Student: The target is an HTH-type transcriptional regulator from Methanococcus aeolicus.

Target sequence: MELHNNITKNELKEKDNKMKEEINEEMKKTIIELFSKISKIHGLSKSVGEVYGCIYASHNPLCIDDIMEELGISRGNVSMNLNKLEKLGFIKKVWVKGERKQYYEPLCGFSSILDIVGHKHALFLDASTKLRELNEKSNGENELILDKLQNLEKMEKLLKKILVTIKEINKNSNSGCSKTFCEHNNDNEKPD

Starting binder: MEDEEEETFQEMMEEAEKLIDKAQKILKRIKKDKDDDELEEKLFMLIRKLMMALMKLEQFFFQ

Tutor: The structures and outcomes here are computed rather than measured, so real binding may differ.

Student: The first trial is I20V+L43I+L54A. Binder I20 touches target L158 and I162, L43 touches target I169, and L54 target L159. Is it worth synthesizing for tighter binding?

Tutor: No, it is predicted to bind much worse. I43 keeps its contact, but V20 and A54 only graze the target. Shorter side chains probably leave this hydrophobic surface underfilled.

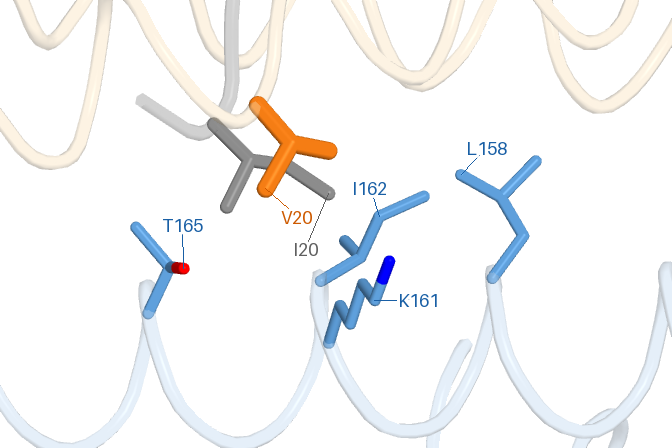
I20V (old side chain gray, new orange) beside target L158, K161, I162 and T165 (blue). Here and below, any dashes link polar atoms that lie close in one sampled model; the discussion ignores those that don't recur across predictions.

Student: The start remains our reference. Binder A16 touches target L158, L27 meets target E168 and I169, R48 hydrogen-bonds to target Y52, and Q59 grazes target G43 and L44. Does A16Q+L27Q+R48K+Q59R compromise binding?

Tutor: No, predicted binding matches the reference. Q16 and Q27 still reach target L158 and I169, and K48 keeps the hydrogen bond, perhaps outweighing R59's approach to the like-charged target K84.

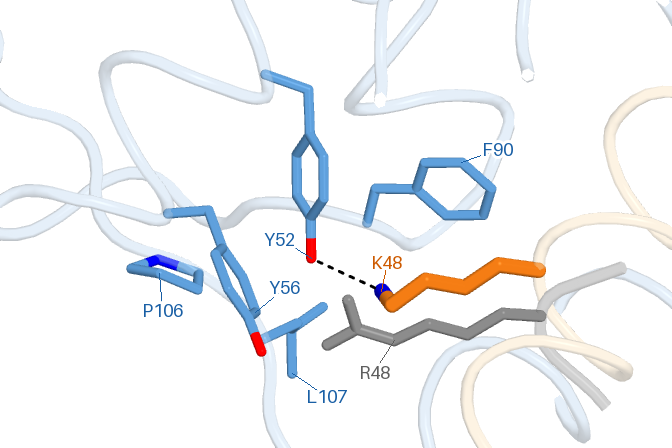
R48K near target Y52 and F90.

Student: Does L27H+R48M+K56E leave binding unchanged? Besides those L27 and R48 contacts, binder K56 rests on target H42.

Tutor: Yes, by prediction. H27 touches target I169 and N172, M48 lies against target F35 and Y52, and E56 loses contact. Nonpolar packing may replace the hydrogen bond at 48.

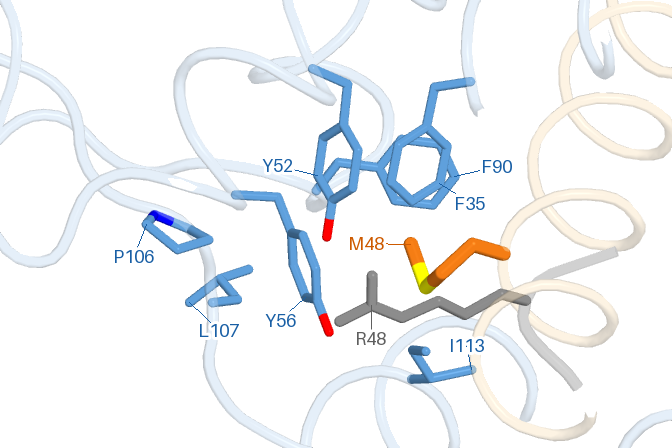
R48M near target F35 and Y52.

Student: Is A16V+F44W+L57K+E58N a better binder? Binder A16, F44 and L57 touch target L158, F110 and M155 respectively, and E58 forms a salt bridge with target K120.

Tutor: No, it is predicted to be far poorer. No reliable pose emerges, so contacts cannot explain it, though charging a packing position and removing a salt bridge are plausible causes.

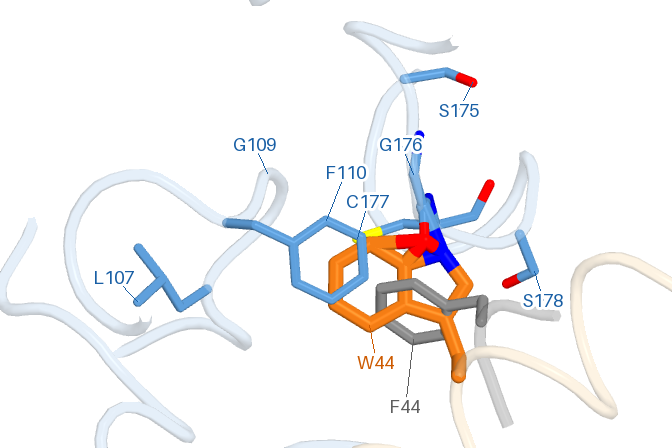
F44W near target F110 and S175.

Student: Would E41I+I47A+F60S+F61T be stronger or weaker? Binder E41 has no stable partner, I47 touches target F110 and I169, F60 grazes target N151, and F61 sits among target F124, N151, L152 and M155.

Tutor: Much weaker, the prediction suggests. A47 retains only target F110, T61 only target F124, and I41 and S60 make no lasting contact. Lost hydrophobic bulk is the likely cost.

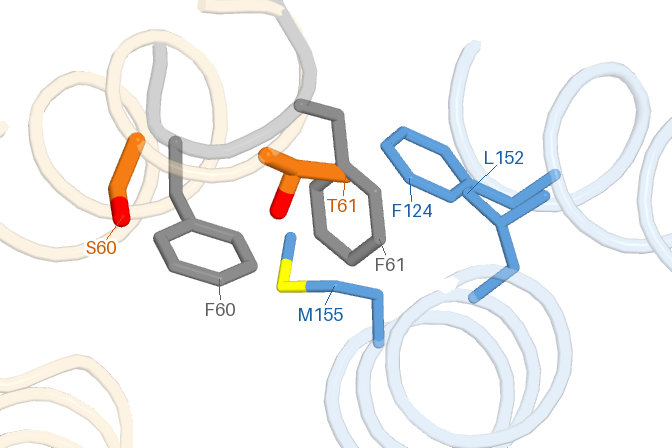
F61T+F60S near target F124, L152 and M155, with the old binder laid onto the new pose.

Student: Is E17Q+I20W+L27T+F44Q worth making? Binder E17 touches target L158 and pairs with target K161; I20, L27 and F44 cover target L158, I162, E168, I169 and F110.

Tutor: Probably not; predicted binding looks unchanged. Q17 hydrogen-bonds to target K161, while W20 lies on target K161 and I162 and hydrogen-bonds to target T165. T27 and Q44 keep their partners. Position 20 apparently has room for a ring.

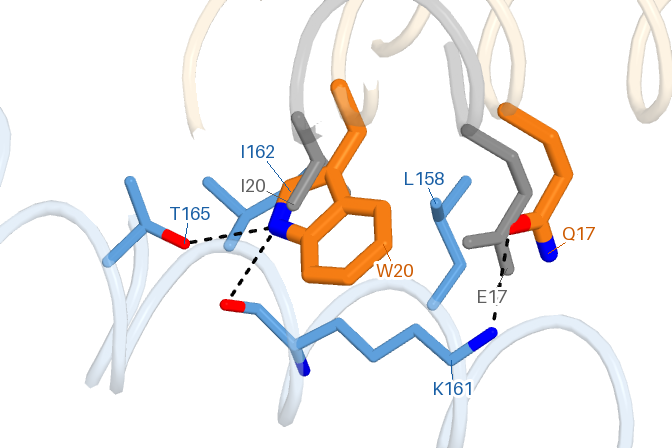
I20W+E17Q near target L158, K161, I162 and T165.

Student: Does L27I+I47Y+R48L compromise binding? Binder L27 and I47 share target I169, I47 also touches target F110, and R48 bonds to target Y52.

Tutor: Yes, in the prediction. I27 keeps its contacts, but the pose shifts: Y47 meets target F110 and I166, L48 meets target I31 and L34, and binder M52 leaves target H42 and F90. Tyrosine may be too bulky here.

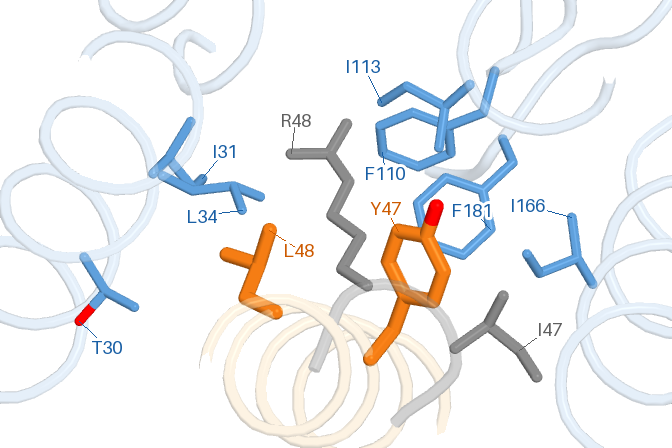
R48L+I47Y near target I31, L34, F110 and I166.

Student: Does E17D+L54R+Q59M leave binding unchanged? Binder E17 pairs with target K161, L54 touches target L159, and Q59 skims target G43 and L44.

Tutor: Yes, as modelled. D17 keeps the salt bridge and M59 has no lasting partner. R54 reaches target V117, L159 and I162, so its long carbon chain may stand in for leucine, despite target K120's nearby positive charge.

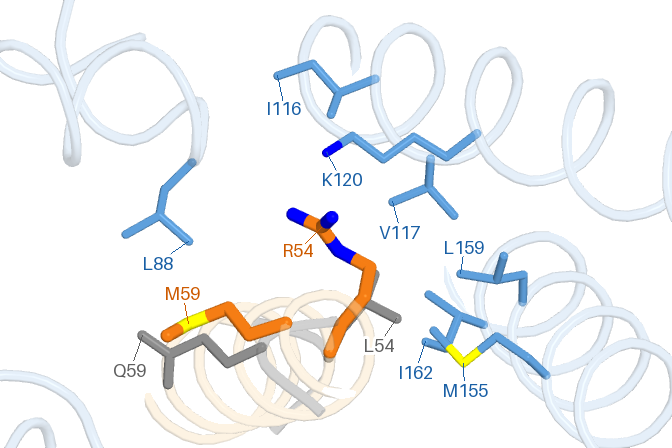
L54R+Q59M near target V117, K120, L159 and I162.

Student: Does F44S+I47V+M52I beat the reference? Binder F44 and I47 share target F110, and M52 touches target I38, H42 and F90.

Tutor: No, they are predicted to be on par. S44 only brushes the target, but V47 touches target F110 and I113, and I52 target H42, L44 and F90. Enough hydrophobic contact seems to survive.

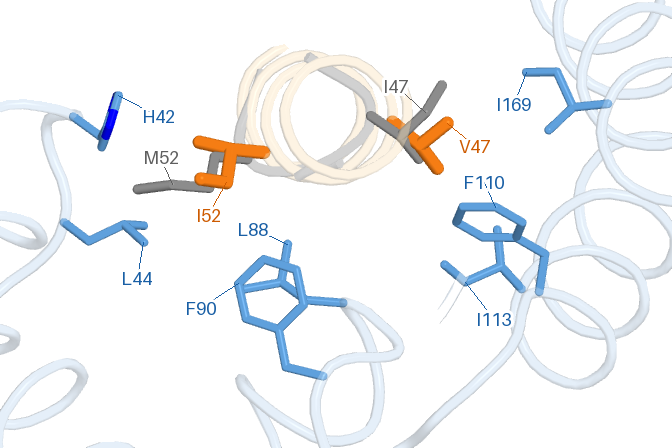
M52I+I47V near target H42, L44, F90 and F110.

Student: Would E41L+I47V+M52F be stronger or weaker? Binder E41 has no partner, I47 touches target F110 and I169, and M52 target I38, H42 and F90.

Tutor: Neither; the predictions look equivalent. F52 adds target L44 and L88, and L41 grazes target Y56. V47 keeps target F110 but binder F44 loses it, so gains and losses may cancel.

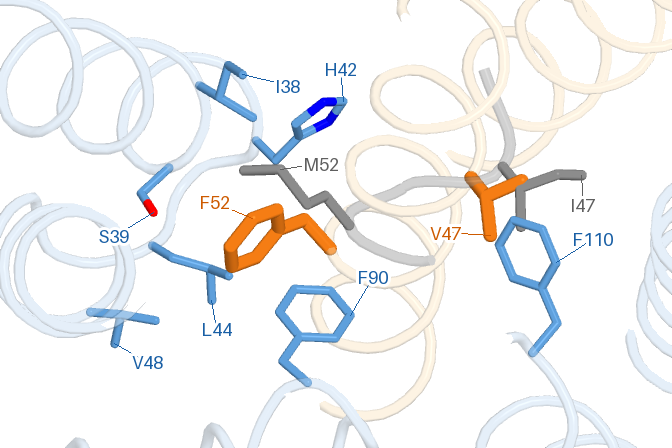
M52F+I47V near target I38, H42, L44, F90 and F110.

Student: Is E15A+I47L+E58I worth synthesizing? Binder E15 grazes target H42, I47 touches target F110 and I169, and E58 pairs with target K120.

Tutor: No, it is expected to bind worse. A15 loses contact and L47 keeps its partners. I58 still touches target K120 but cannot form the salt bridge, the likeliest cost.

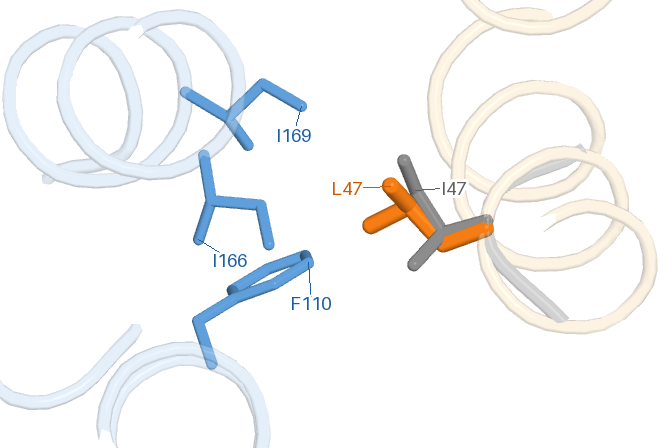
I47L near target F110, I166 and I169, with the old binder laid onto the new pose.

Student: Does M45F+R48M+M55E+K56E compromise binding? Binder M45 has no stable partner, R48 bonds to target Y52, M55 touches target L44 and L88, and K56 target H42.

Tutor: No, it is a predicted improvement and becomes the reference. The pose shifts, with F45 against target F35, I38 and H42, and M48 against target L44, L85 and F90. E55 skims target K87 and L88, and E56 has no steady partner. R48M and K56E appeared in an earlier tie, so M45F or M55E probably matters; the ring's new packing is the clearer candidate.

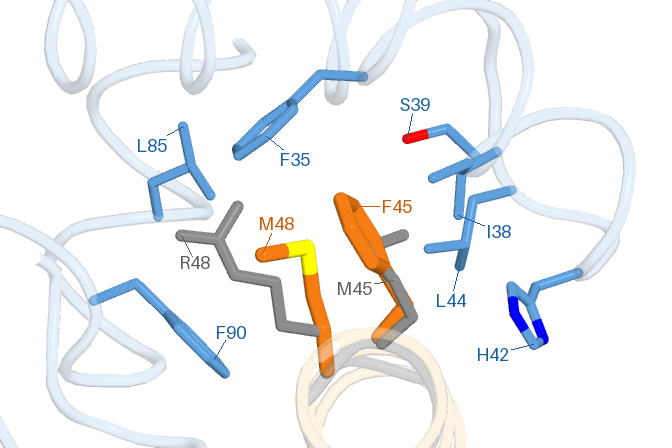
R48M+M45F near target F35, I38, H42, L44, L85 and F90, with the old binder laid onto the new pose.

Student: Does Q10P+E17D+I47L+K49L leave binding unchanged? Binder Q10 now hydrogen-bonds to target N151 and K154, and K49 to target H42's backbone. E17 pairs with target K161, and I47 touches target F110, I166 and I169.

Tutor: No, predicted binding falls sharply. D17 keeps its bridge, but L47 loses target I169, and P10 and L49 give up their hydrogen bonds. Proline may also disrupt the first helix.

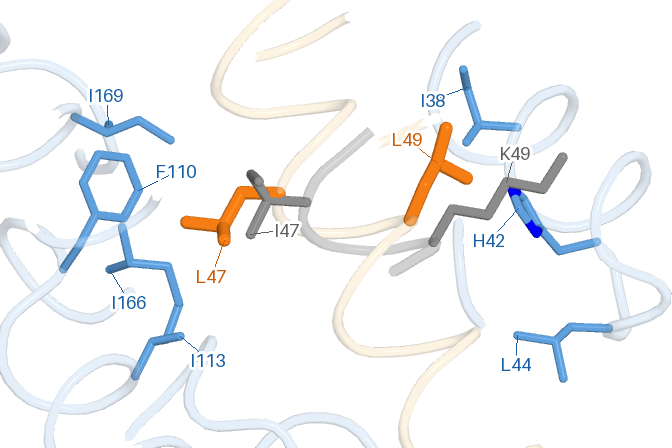
I47L+K49L near target I38, H42, F110 and I166.

Student: Is E17L+E41L+M52F a better binder? Binder E17 pairs with target K161, E41 grazes target I38, and M52 touches target L44, V48, K84 and L88.

Tutor: Yes, by prediction, and it becomes the reference. L17 gives up the bridge but stays on target L158, F52 keeps the same partners, and L41 settles against target L34, F35 and I38. E41L and M52F also appeared in a tie; the shifted pose may now let leucine reach this hydrophobic patch.

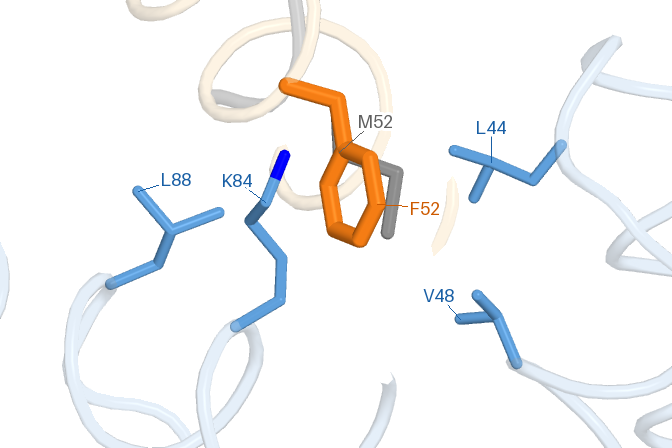
M52F near target L44, V48, K84 and L88.

Student: Would F9H+L17V+E58R be stronger or weaker? Binder F9 touches target N151 and M155, L17 target L158, and E58 pairs with target K120.

Tutor: Much weaker, as modelled. H9 loses contact, V17 hardly reaches, and R58 approaches target K87 and K120. Repulsion probably compounds the lost packing.

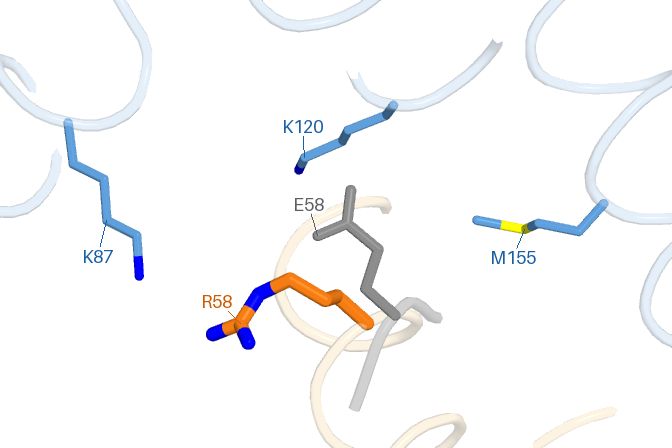
E58R near target K87, K120 and M155.

Student: Is E6Q+L46M+I47V worth making? Binder E6 hydrogen-bonds to target N151, L46 touches target H42, and I47 target F110 and I169.

Tutor: Likely yes; predicted binding improves, making this the reference. Q6 and M46 keep those partners, V47 keeps only target F110, and binder I30 and E40 regain target S173. The contacts do not clearly explain the gain.

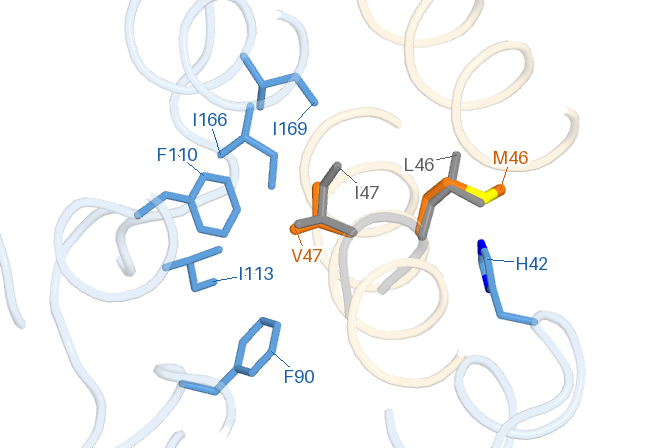
I47V+L46M near target H42, F110 and I169.

Student: Does M1G+I20V+M51R compromise binding? Binder M1 has no partner, I20 touches target K161, I162 and T165, and M51 sits among target L88, F90, I113 and V117.

Tutor: Yes, predicted binding drops. G1 stays free and V20 keeps its partners. R51 hydrogen-bonds to the backbone of target K87 and L88, but puts positive charge in a hydrophobic pocket near target K120, which probably costs more.

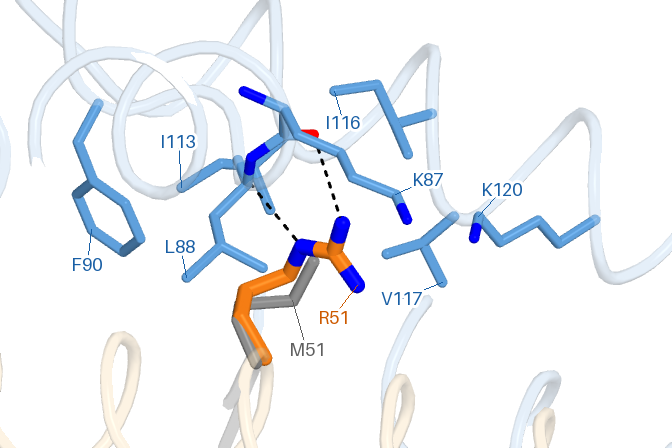
M51R near target K87, L88, F90, I113 and K120.

Student: Does F9L+M48R+L54Y leave binding unchanged? Binder F9 touches target N151 and M155, M48 target L44, Y52, L85 and F90, and L54 target L159 and I162.

Tutor: No, predicted binding falls steeply. L9 merely grazes target N151. R48 turns toward target G89, F90 and F110, leaving a pocket that seems to suit methionine in this pose. Y54 adds target M155 and L158, though its rigid ring may fit poorly.

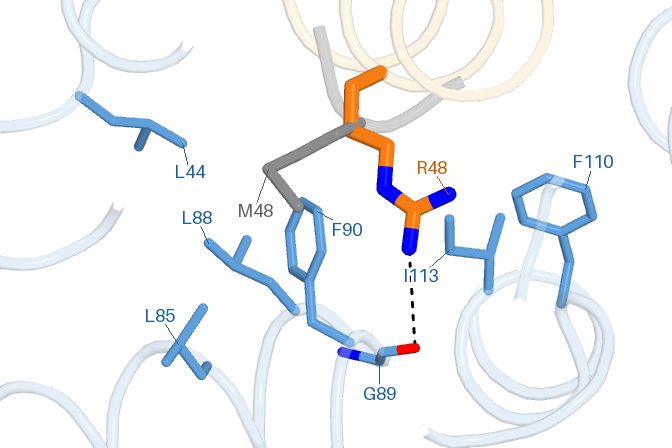
M48R near target L44, L85, G89, F90 and F110.

Student: Which design is best overall?

Tutor: The reference, carrying E6Q+E17L+E41L+M45F+L46M+I47V+R48M+M52F+M55E+K56E. It is predicted to bind far better than the start, with a confidently modelled interface.

Final binder: MEDEEQETFQEMMEEALKLIDKAQKILKRIKKDKDDDELELKLFFMVMKLMFALEELEQFFFQ

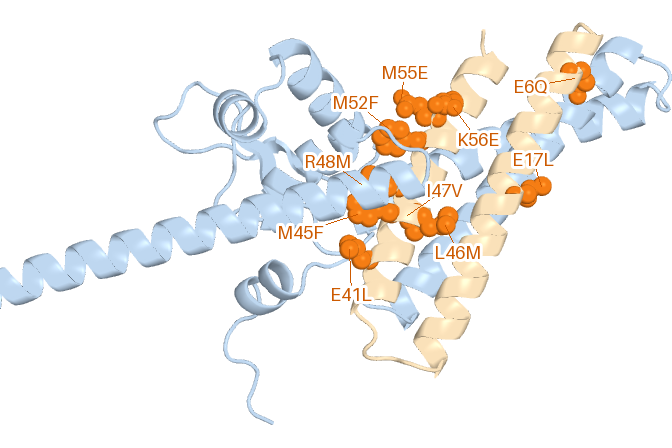
The final complex, target pale blue and binder pale orange, with side chains that differ from the start as orange spheres.

Student: What does this target want from a binder?

Tutor: Substitutions came in groups, so individual roles are inferred. The predictions favor a hydrophobic second helix: L41 and F45 on target F35 and I38, M48, M51 and F52 around target L44, L88 and F90, and compact V47 on target F110. Binder F9, I20, L54, L57 and F61 cover the target helix from N151 to T165.

They also favor acids at binder 55 and 58, facing target K84, K87 and K120, and hydrogen-bonding side chains at 6, 10 and 49. Binder 27 tolerates variety. They argue against shrinking 9, 20, 54 or 61, tyrosine at 47 or 54, proline at 10, and positive charge at 51, 57 or 58, or at 48 in the final pose.